Substitutions in a minibinder against Bartonella phosphohistidine phosphatase

The surface covered by the binder comprised several largely nonpolar strands of the target, the helices flanking them, and loops bearing polar and charged groups. The target was phosphohistidine phosphatase from Bartonella, possibly a single domain of it, and the binder was an 86-residue minibinder. All structures and binding outcomes described here were computed, and none was measured.

Target sequence: MRHGEAEIGKKLEKDIDRPLSEKGRFGAKIIGTILPDYVSGPLTIICSPAQRTRQTLDALCLKSSISLKFIDKLYYGNFDDYISLITTISQDGVPLLVIGHNPAISQVVTQLNSNCLPVASRPRFLQPANLALFDFPIAKNRISIGRGNFIALLKP

Starting binder sequence: MKLNEYLYKMADQSKSEKTRKKYGKKFYKELMKKIKKKGKKKLEKKLKKTYKIAKTKSINRAVVKFARIYYKLEDGKDYNSIFFQN

Co-folded model of the target and the binder:
């Protein structure tokens, strides 16, 4: 007798362990050669613990001036979890790199955007290895919906 | 065309680098007029330096600097970067 529960459990475990494709690894490597043009000092990184996001991070080949945290909520969480994490961890004068998953990461980029209409309504516009760059005001505060200036979408 | 639209087209990596550089030149010219009209000499120097980088290296090296000069002129604020990667 075959059981669907074993297949479901295997699927769930296998998804978080699913590796980055060769195309995805090459794309992340290209982004890693570009990212230093936008970051010249310390960088904070929050990253999903999934294998494919860990491999994305590795393929970027970033230098030793980083502060890195793996955060389960970037894998399991929704839009609100992403916003809460970014708000808590963001530090004035220190760029933040968020490595996460659709649909939540695309929703965040869409909702933070104050000034870019063409990409605002696409639920999965941030394709694998794509990098979206936003500038937010240095102040007491804060990351909030509609307050980000969309600067660039990097597509390897 | 508005300055922010030139900025978006310059920053759009789905377009060829030639097209992006074309919009970078248009952005530079229009923003320089605005900076000079307001007498912001410090920003003028920054913009010239940024455009030299855009011409001699790549538009990518200049995009964030262009954007920060533009937003500094518009609202006087300094900015911090956040990157989102799938």
């Amino acid at each position: 007798m075959r059981h669907g529960e074993a297949e479901i459990g295997k699927k769930l475990e296998k998804d978080i362990d699913r590796p980055l494709s060769e195309k995805g690894r090459f794309g992340a490597k290209i982004i890693g050669t570009i990212l230093p043009d936008y970051v010249s000092g310390p960088l904070t990184i929050i990253c999903s613990p999934a294998q494919r996001t860990r491999q994305t991070l590795d393929a970027l080949c970033l230098k030793s001036s980083i502060s890195l945290k793996f955060i389960d909520k970037l894998y399991y969480g929704n839009f609100d979890d992403y916003i809460s994490l970014i708000t808590t961890i963001s530090q004035d004068g220190v760029p933040l790199l968020v490595i996460g998953h659709n649909p939540a990461i695309s929703q965040v980029v869409t909702q933070l955007n104050s000034n870019c209409l063409p990409v605002a309504s696409r639920p999965r516009f941030l394709q694998p290895a794509n990098l979206a760059l936003f500038d937010f005001p240095i102040a007491k505060n804060r990351i909030s919906i509609g307050r980000g200036n969309f600067i660039a979408l990097l597509k390897p | 065309m508005k300055l922010n639209e030139y900025l978006y087209k310059m920053a759009d990596q789905s377009k060829s680098e030639k097209t992006r550089k074309k919009y970078g030149k248009k952005f530079y010219k229009e923003l320089m007029k605005k900076i000079k009209k307001k007498g912001k000499k410090k920003l003028e120097k920054k913009l010239k330096k940024t455009y030299k980088i855009a011409k001699t290296k790549s538009i990518n090296r200049a995009v964030v600097k262009f954007a920060r000069i533009y937003y500094k002129l518009e609202d006087g604020k300094d900015y911090n970067s956040i990157f989102f990667q799938n």

Each design was made from, and compared with, the best one so far, called the baseline. Substitutions always refer to the binder.

1. F84→H altered the binder's C-terminal strand. The starting design had no reliable placement on the target, so the partners of F84 were unknown. Given this substitution, the design was expected to fall short of the baseline in binding. It could not be placed reliably either, so contacts offered no explanation, and F84 stayed.

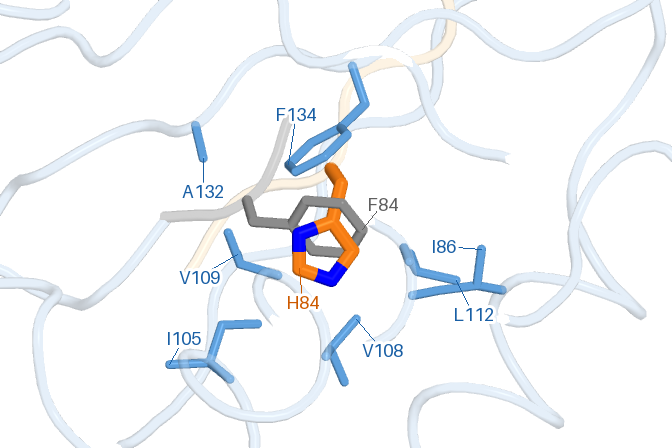
F84→H, with the old side chain gray, the new one orange, and target residues including I105, V109 and F134 blue. Throughout, dashed lines are the polar contacts of just the one model drawn; the text goes by what most predictions agree on, which may be fewer bonds.

2. N80→Q lengthened an amide side chain on the same strand, where no contacts could yet be assigned. When it was put into the binder, predicted affinity rose sharply. The binder now had a defined position: Q80 hydrogen-bonded to the backbone of target Q91 and G93, lay against target D92 and I138, and paired its main chain with target F136. The extra methylene probably let the amide reach the target loop. This design became the baseline.

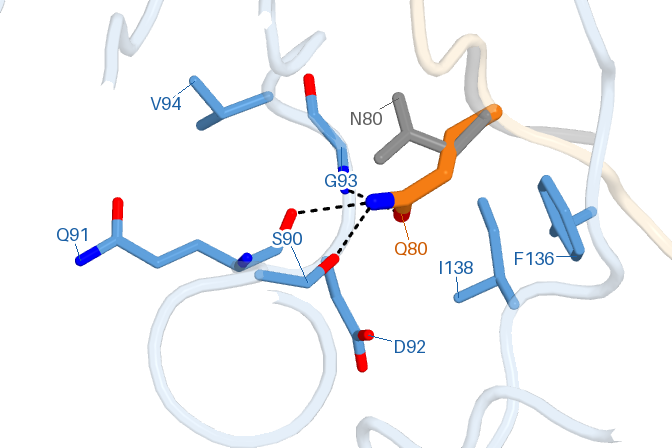
N80→Q beside target Q91, D92, G93, F136 and I138.

3. N60→R was combined with F84→I. N60, in the binder's fourth helix, had hydrogen-bonded to target D37 and Y38, while F84 sat among target I86, V98, I105, V108, V109 and F134. The predicted effect was reduced target engagement. R60 exchanged those hydrogen bonds for a salt bridge to target D37, and I84 no longer reached target I86 or F134. Isoleucine may have underfilled the pocket, although either change could have been responsible. Neither was kept.

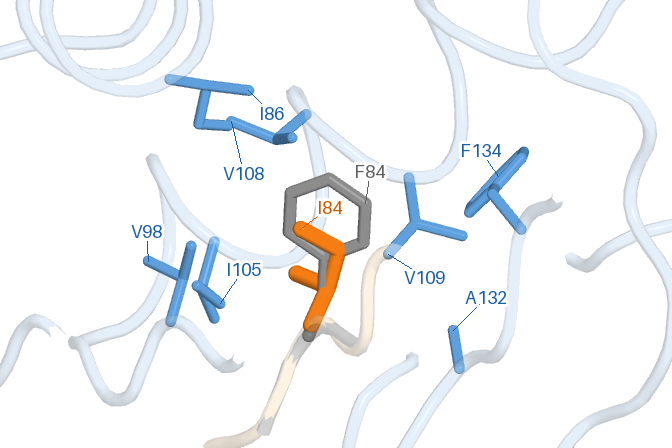
F84→I among target I86, V98, I105, V108, V109 and F134.

4. Y71→N and Q85→I were made together. Y71, in the fourth helix, had rested on target N149; Q85, on the strand, had touched target L60 and L131 and hydrogen-bonded to the backbone of target A129. Under these substitutions, the interface was predicted to become stronger. N71 formed a hydrogen bond to target N149, and I85 nestled against target I99, A129 and L131 with its strand pairing intact. Each residue plausibly suited its surroundings better, one polar and one nonpolar, but their contributions were not separated. Both entered the baseline.

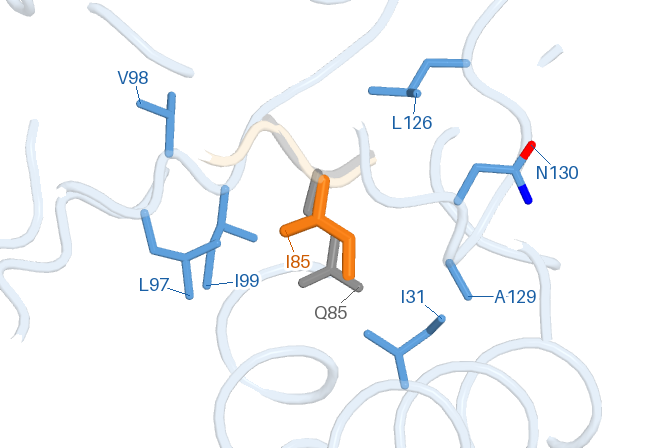
Q85→I with target V98, I99, A129 and N130.

5. I82→H replaced a strand residue lying against target L96, F136 and I143. In this design, modelled recognition of the target was poorer than in the baseline. H82 kept those neighbors and added a hydrogen bond to target S90, which apparently did not repay the cost of putting a polar ring in a nonpolar site. I82 was retained.

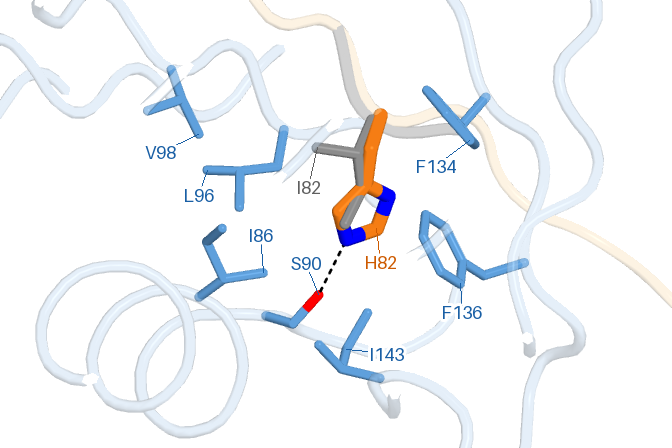
I82→H near target S90, L96, F136 and I143.

6. N60→R and F84→I were next applied to the updated baseline, where N60 touched target D37 and hydrogen-bonded to target Y38, and F84 occupied the same pocket as before. The resulting binder was predicted to be a much weaker hit. R60 met target I34 and made a backbone hydrogen bond with target Y38, but formed no salt bridge. I84 lost target I86, V98 and V108, and the binder's first helix lost contact with target L117 and F150. Poor pocket filling was again a possible cause, and the pair was discarded.

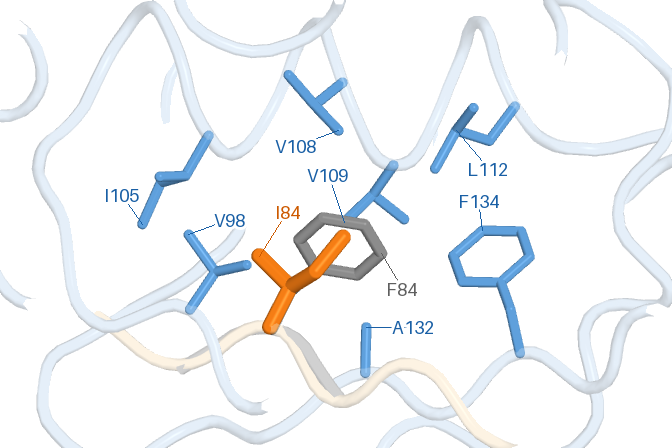
F84→I with target V98, I105, V108, V109 and F134.

7. Q13→I and N71→L exchanged amides for hydrocarbons. Q13, in a binder loop, had touched target I34 and L154 and hydrogen-bonded to target Y38; N71 had bonded to target N149. Given this pair, the design was expected to bind less well than the baseline. I13 touched only target L154, and L71 merely leaned on target N149. Losing the hydrogen bonds was the likely cost, and both amides stayed.

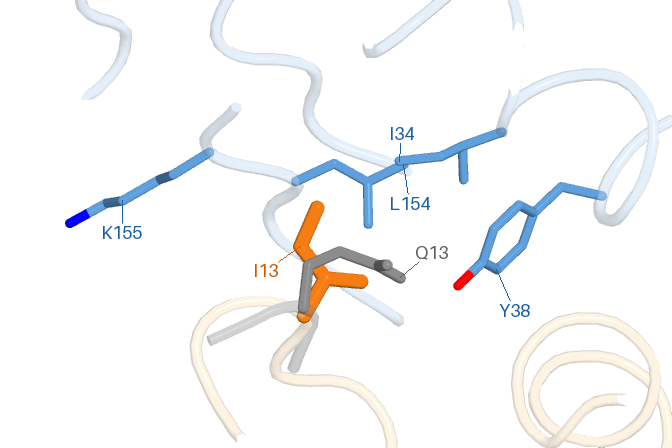
Q13→I beside target I34, Y38, L154 and K155.

8. E5→N accompanied Y79→D. E5, in the first helix, had touched target L117, and Y79, at the start of the strand, had lain across target D135, F136 and P137. With these substitutions in the binder, predicted affinity fell steeply, and no dependable complex emerged. Aspartate would remove a broad ring and bring negative charge near target D135, a plausible cause that was not tested alone. The baseline stood.

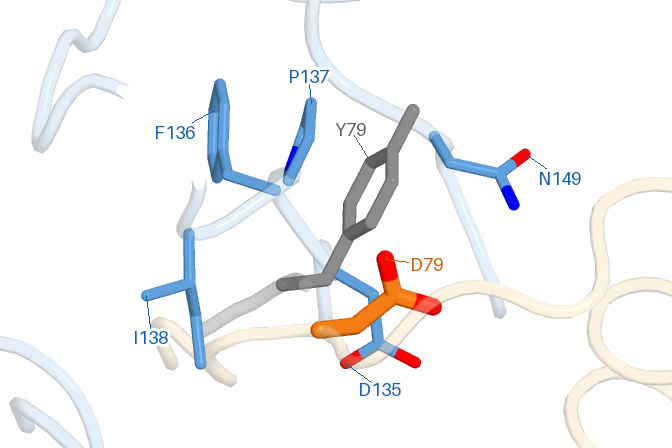
Y79→D with target D135, F136, P137 and I138.

9. D78→E was paired with F84→L. D78, in the loop before the strand, had made a main-chain hydrogen bond with target I138, and F84 had filled its nonpolar pocket. The computed effect was a reduction in target engagement. E78 preserved the main-chain bond, whereas L84 lost target I86, V109 and F134. This suggested that leucine, like isoleucine, was too small to replace the ring, though E78 may also have contributed. Neither was adopted.

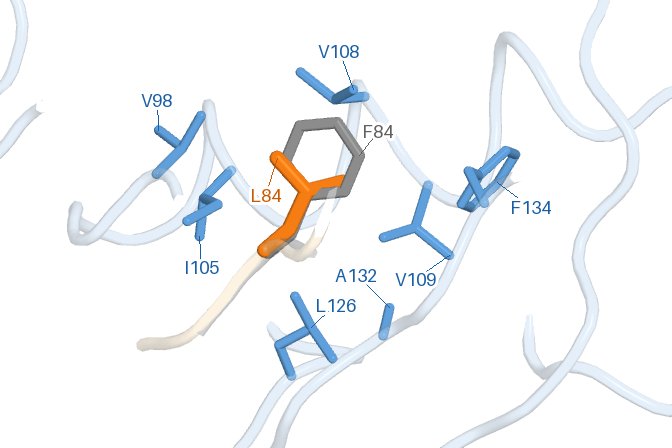
F84→L among target V98, I105, V108, V109 and F134.

10. Q80→M and S81→Y changed adjacent strand residues. Q80 had hydrogen-bonded to the backbone of target Q91, G93 and V94, while S81 bonded to target D135 and paired with the backbone of target L96. Under these substitutions, the modelled interface became far weaker, and the binder's position was uncertain. Methionine could not reproduce the amide's hydrogen bonds, and tyrosine may have crowded the space that serine fitted. Both were dropped.

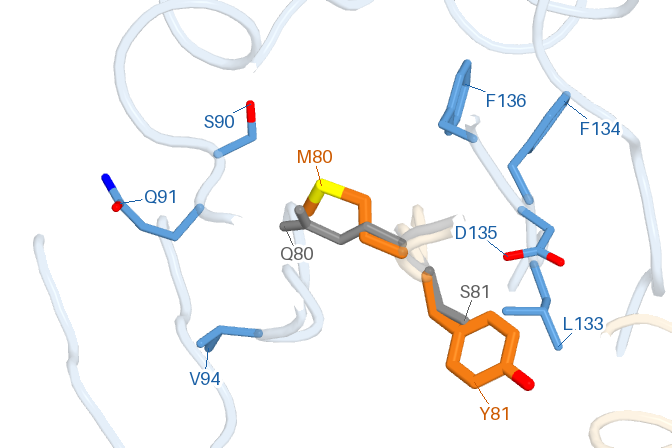
Q80→M and S81→Y near target Q91, V94, D135 and F136.

11. R61→K and R68→H both lay in the fourth helix. R61 had touched target D37, and R68 had formed a salt bridge with target D135. In this design, predicted recognition of the target improved over the baseline. K61 made a salt bridge with target D37, while H68 and the unchanged binder N71 each hydrogen-bonded to target D135. The shorter side chains may have fitted these acidic sites better, although neither could be credited alone. Both were carried into the new baseline.

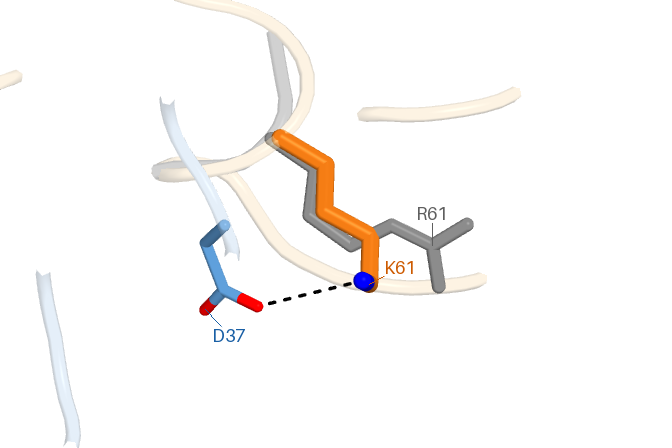
R61→K beside target D37.

12. Q80→K was combined with I85→Y. Q80 had bonded to the backbone of target Q91, G93 and V94, and I85 had rested against target I99, A129 and L131. This binder was computed to be a far weaker hit than the baseline. K80 lost the bond to target G93, while Y85 left target I99 and reached target I31, T56, L60 and N130. The wider reach brought no net benefit, perhaps because the ring disturbed the strand's seating or lysine suited the loop less well. The baseline was unchanged.

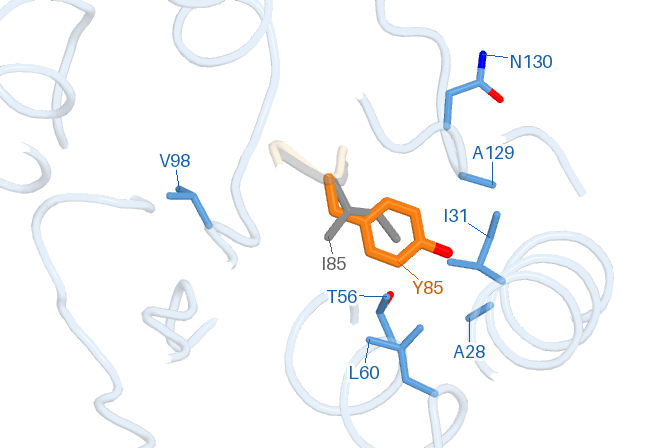
I85→Y with target I31, T56, L60, A129 and N130.

13. I85→D and N86→I altered the binder's tip. I85 had paired with the backbone of target V98 and G100; N86 had lain along target L126, Q127 and P128, bonding to the backbone of target L126 and A129. Given these substitutions, the design was expected to trail the baseline in binding. D85 lost its pairing with target G100, and the new binder I86 lost the hydrogen bond to target L126 and paired with target N130 instead of A129. A charge among nonpolar groups, or the shifted pairing, could have explained the result. Neither change was kept.

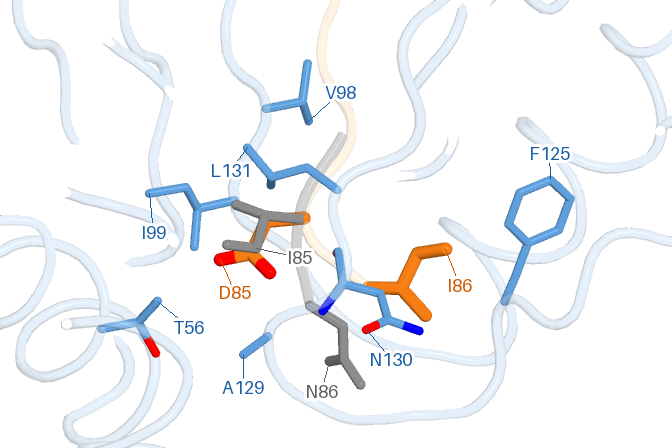
I85→D and N86→I near target I99, F125, A129, N130 and L131.

14. V64→D came with F83→L. V64, in the fourth helix, had touched target Y38, and F83, on the strand, had been surrounded by target L35, Y38, V39, L97, L131 and L133. When both were introduced, predicted affinity dropped greatly, and the binder could no longer be positioned with confidence. Added charge and a smaller side chain may each have disrupted the nonpolar cluster around target Y38. V64 and F83 remained.

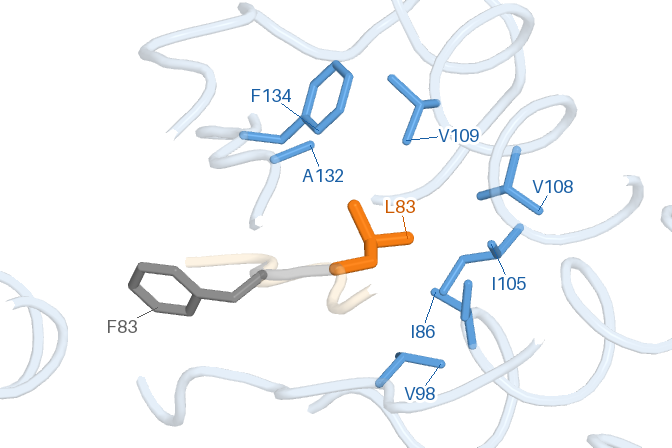
F83→L, drawn with target I86, V98, I105, A132 and F134.

15. Y8→F was paired with I85→K. Y8, in the first helix, had contacted target L117, F150 and A152, and I85 had contacted target I99, A129 and L131. The predicted effect on target engagement was a large reduction. F8 retained only target F150, K85 traded target I99 for T56, and binder Q80 and N71 lost their bonds to target G93 and D135, respectively. A partly buried lysine charge was a likely penalty, though the missing hydroxyl may also have mattered. The pair was set aside.

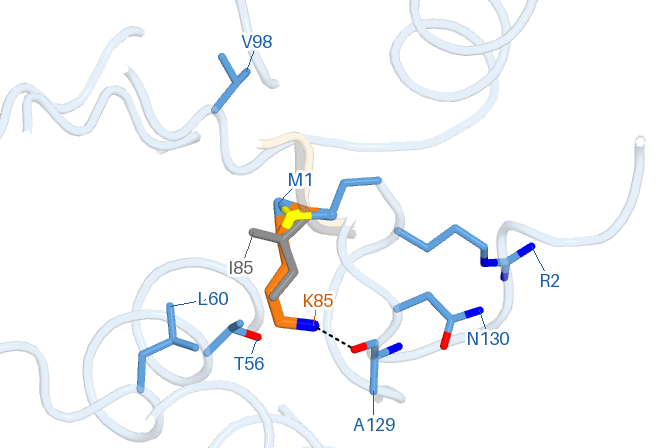
I85→K with target T56, L60, V98 and A129.

16. A11→F and D78→W introduced aromatic rings. A11, in the first helix, had only grazed target Y38, A152 and L154, and D78 had bonded to target I138 through the main chain. Under these substitutions, the interface was expected to become much weaker. No trustworthy arrangement of the complex remained, so crowding by either ring was only a conjecture. Light contact need not have meant spare room. The baseline stood.

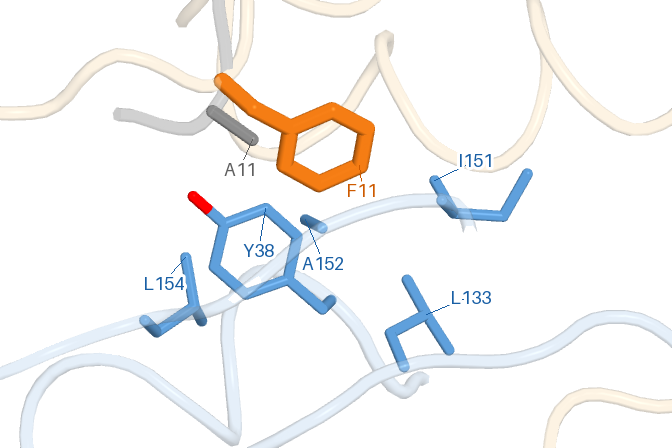
A11→F near target Y38, A152 and L154.

17. K65→R changed a fourth-helix residue that just brushed target S40. In this design, computed recognition of the target was poorer than in the baseline. R65 made the same marginal contact, and binder Q13 gained one with target L154, so the contacts did not explain the decline. K65 was retained.

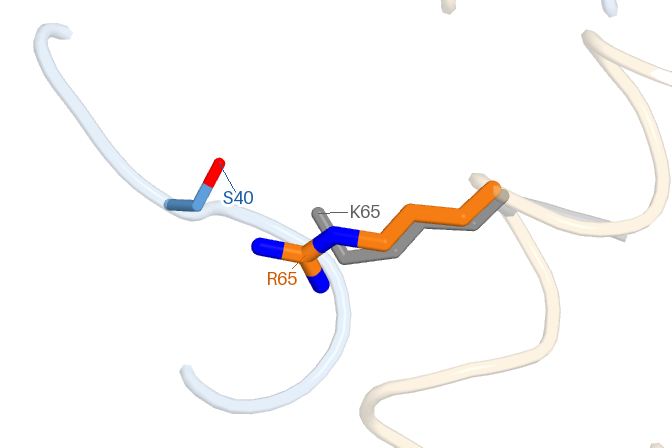
K65→R beside target S40.

18. L7→F and A67→R enlarged residues in the first and fourth helices, both of which had touched target I151. This binder was predicted to be a hit comparable to the baseline. Both new side chains still met target I151, while nearby gains and losses may have cancelled: binder Y8, for example, gained a hydrogen bond to the backbone of target F150, and binder N71 lost its bond to target N149. The substitutions were not carried forward.

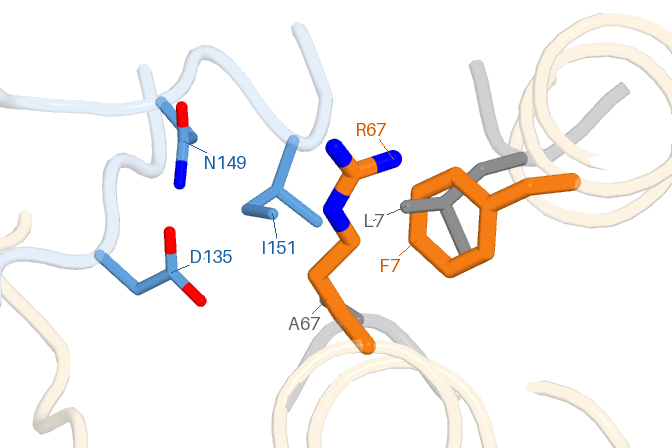
L7→F and A67→R with target D135, N149 and I151.

The best design overall was design 11, carrying R61→K, R68→H, Y71→N, N80→Q and Q85→I. It had a confidently modelled interface and was predicted to bind far better than the starting design.

Final binder sequence: MKLNEYLYKMADQSKSEKTRKKYGKKFYKELMKKIKKKGKKKLEKKLKKTYKIAKTKSINKAVVKFAHIYNKLEDGKDYQSIFFIN

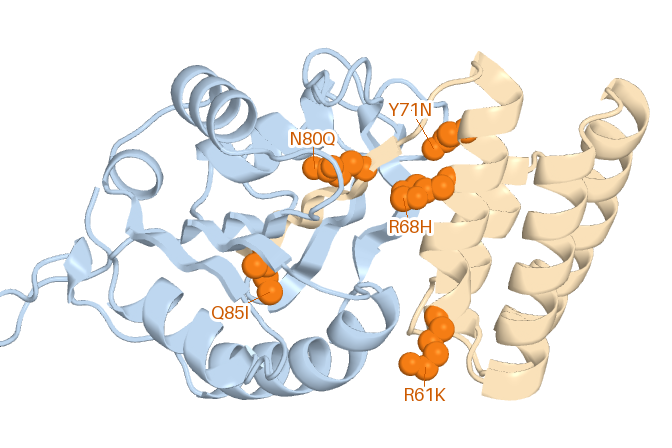
The final complex, with the target pale blue, the binder pale orange, and side chains that differ from the start as orange spheres.

The predictions favored a binder whose C-terminal strand paired with target backbone on both sides, along L96 to G100 and A129 to F136. Glutamine at binder position 80, reaching the backbone of the target's Q91 to V94 loop, gave the only gain traced to a single substitution. Beyond it, the preferred side chains were nonpolar: isoleucine at 82 and 85, and pocket-filling phenylalanine at 83 and 84. Binder Y79, S81 and N86 completed the strand with a broad ring and small hydrogen-bonding groups.

Around the strand, the predictions favored polar partners for polar target groups: binder K61 for target D37, binder H68 and N71 for the target's D135 and N149 patch, and the amides of binder Q13 and N60 for target Y38. They disfavored histidine at 82 and designs with smaller aliphatic residues at 83 or 84, charge or a large ring at 85, methionine or lysine at 80, aspartate at 64 or 79, or bulky aromatics at 11, 78 or 81. Most of these preferences came from paired substitutions, so their assignment to individual positions remained an inference.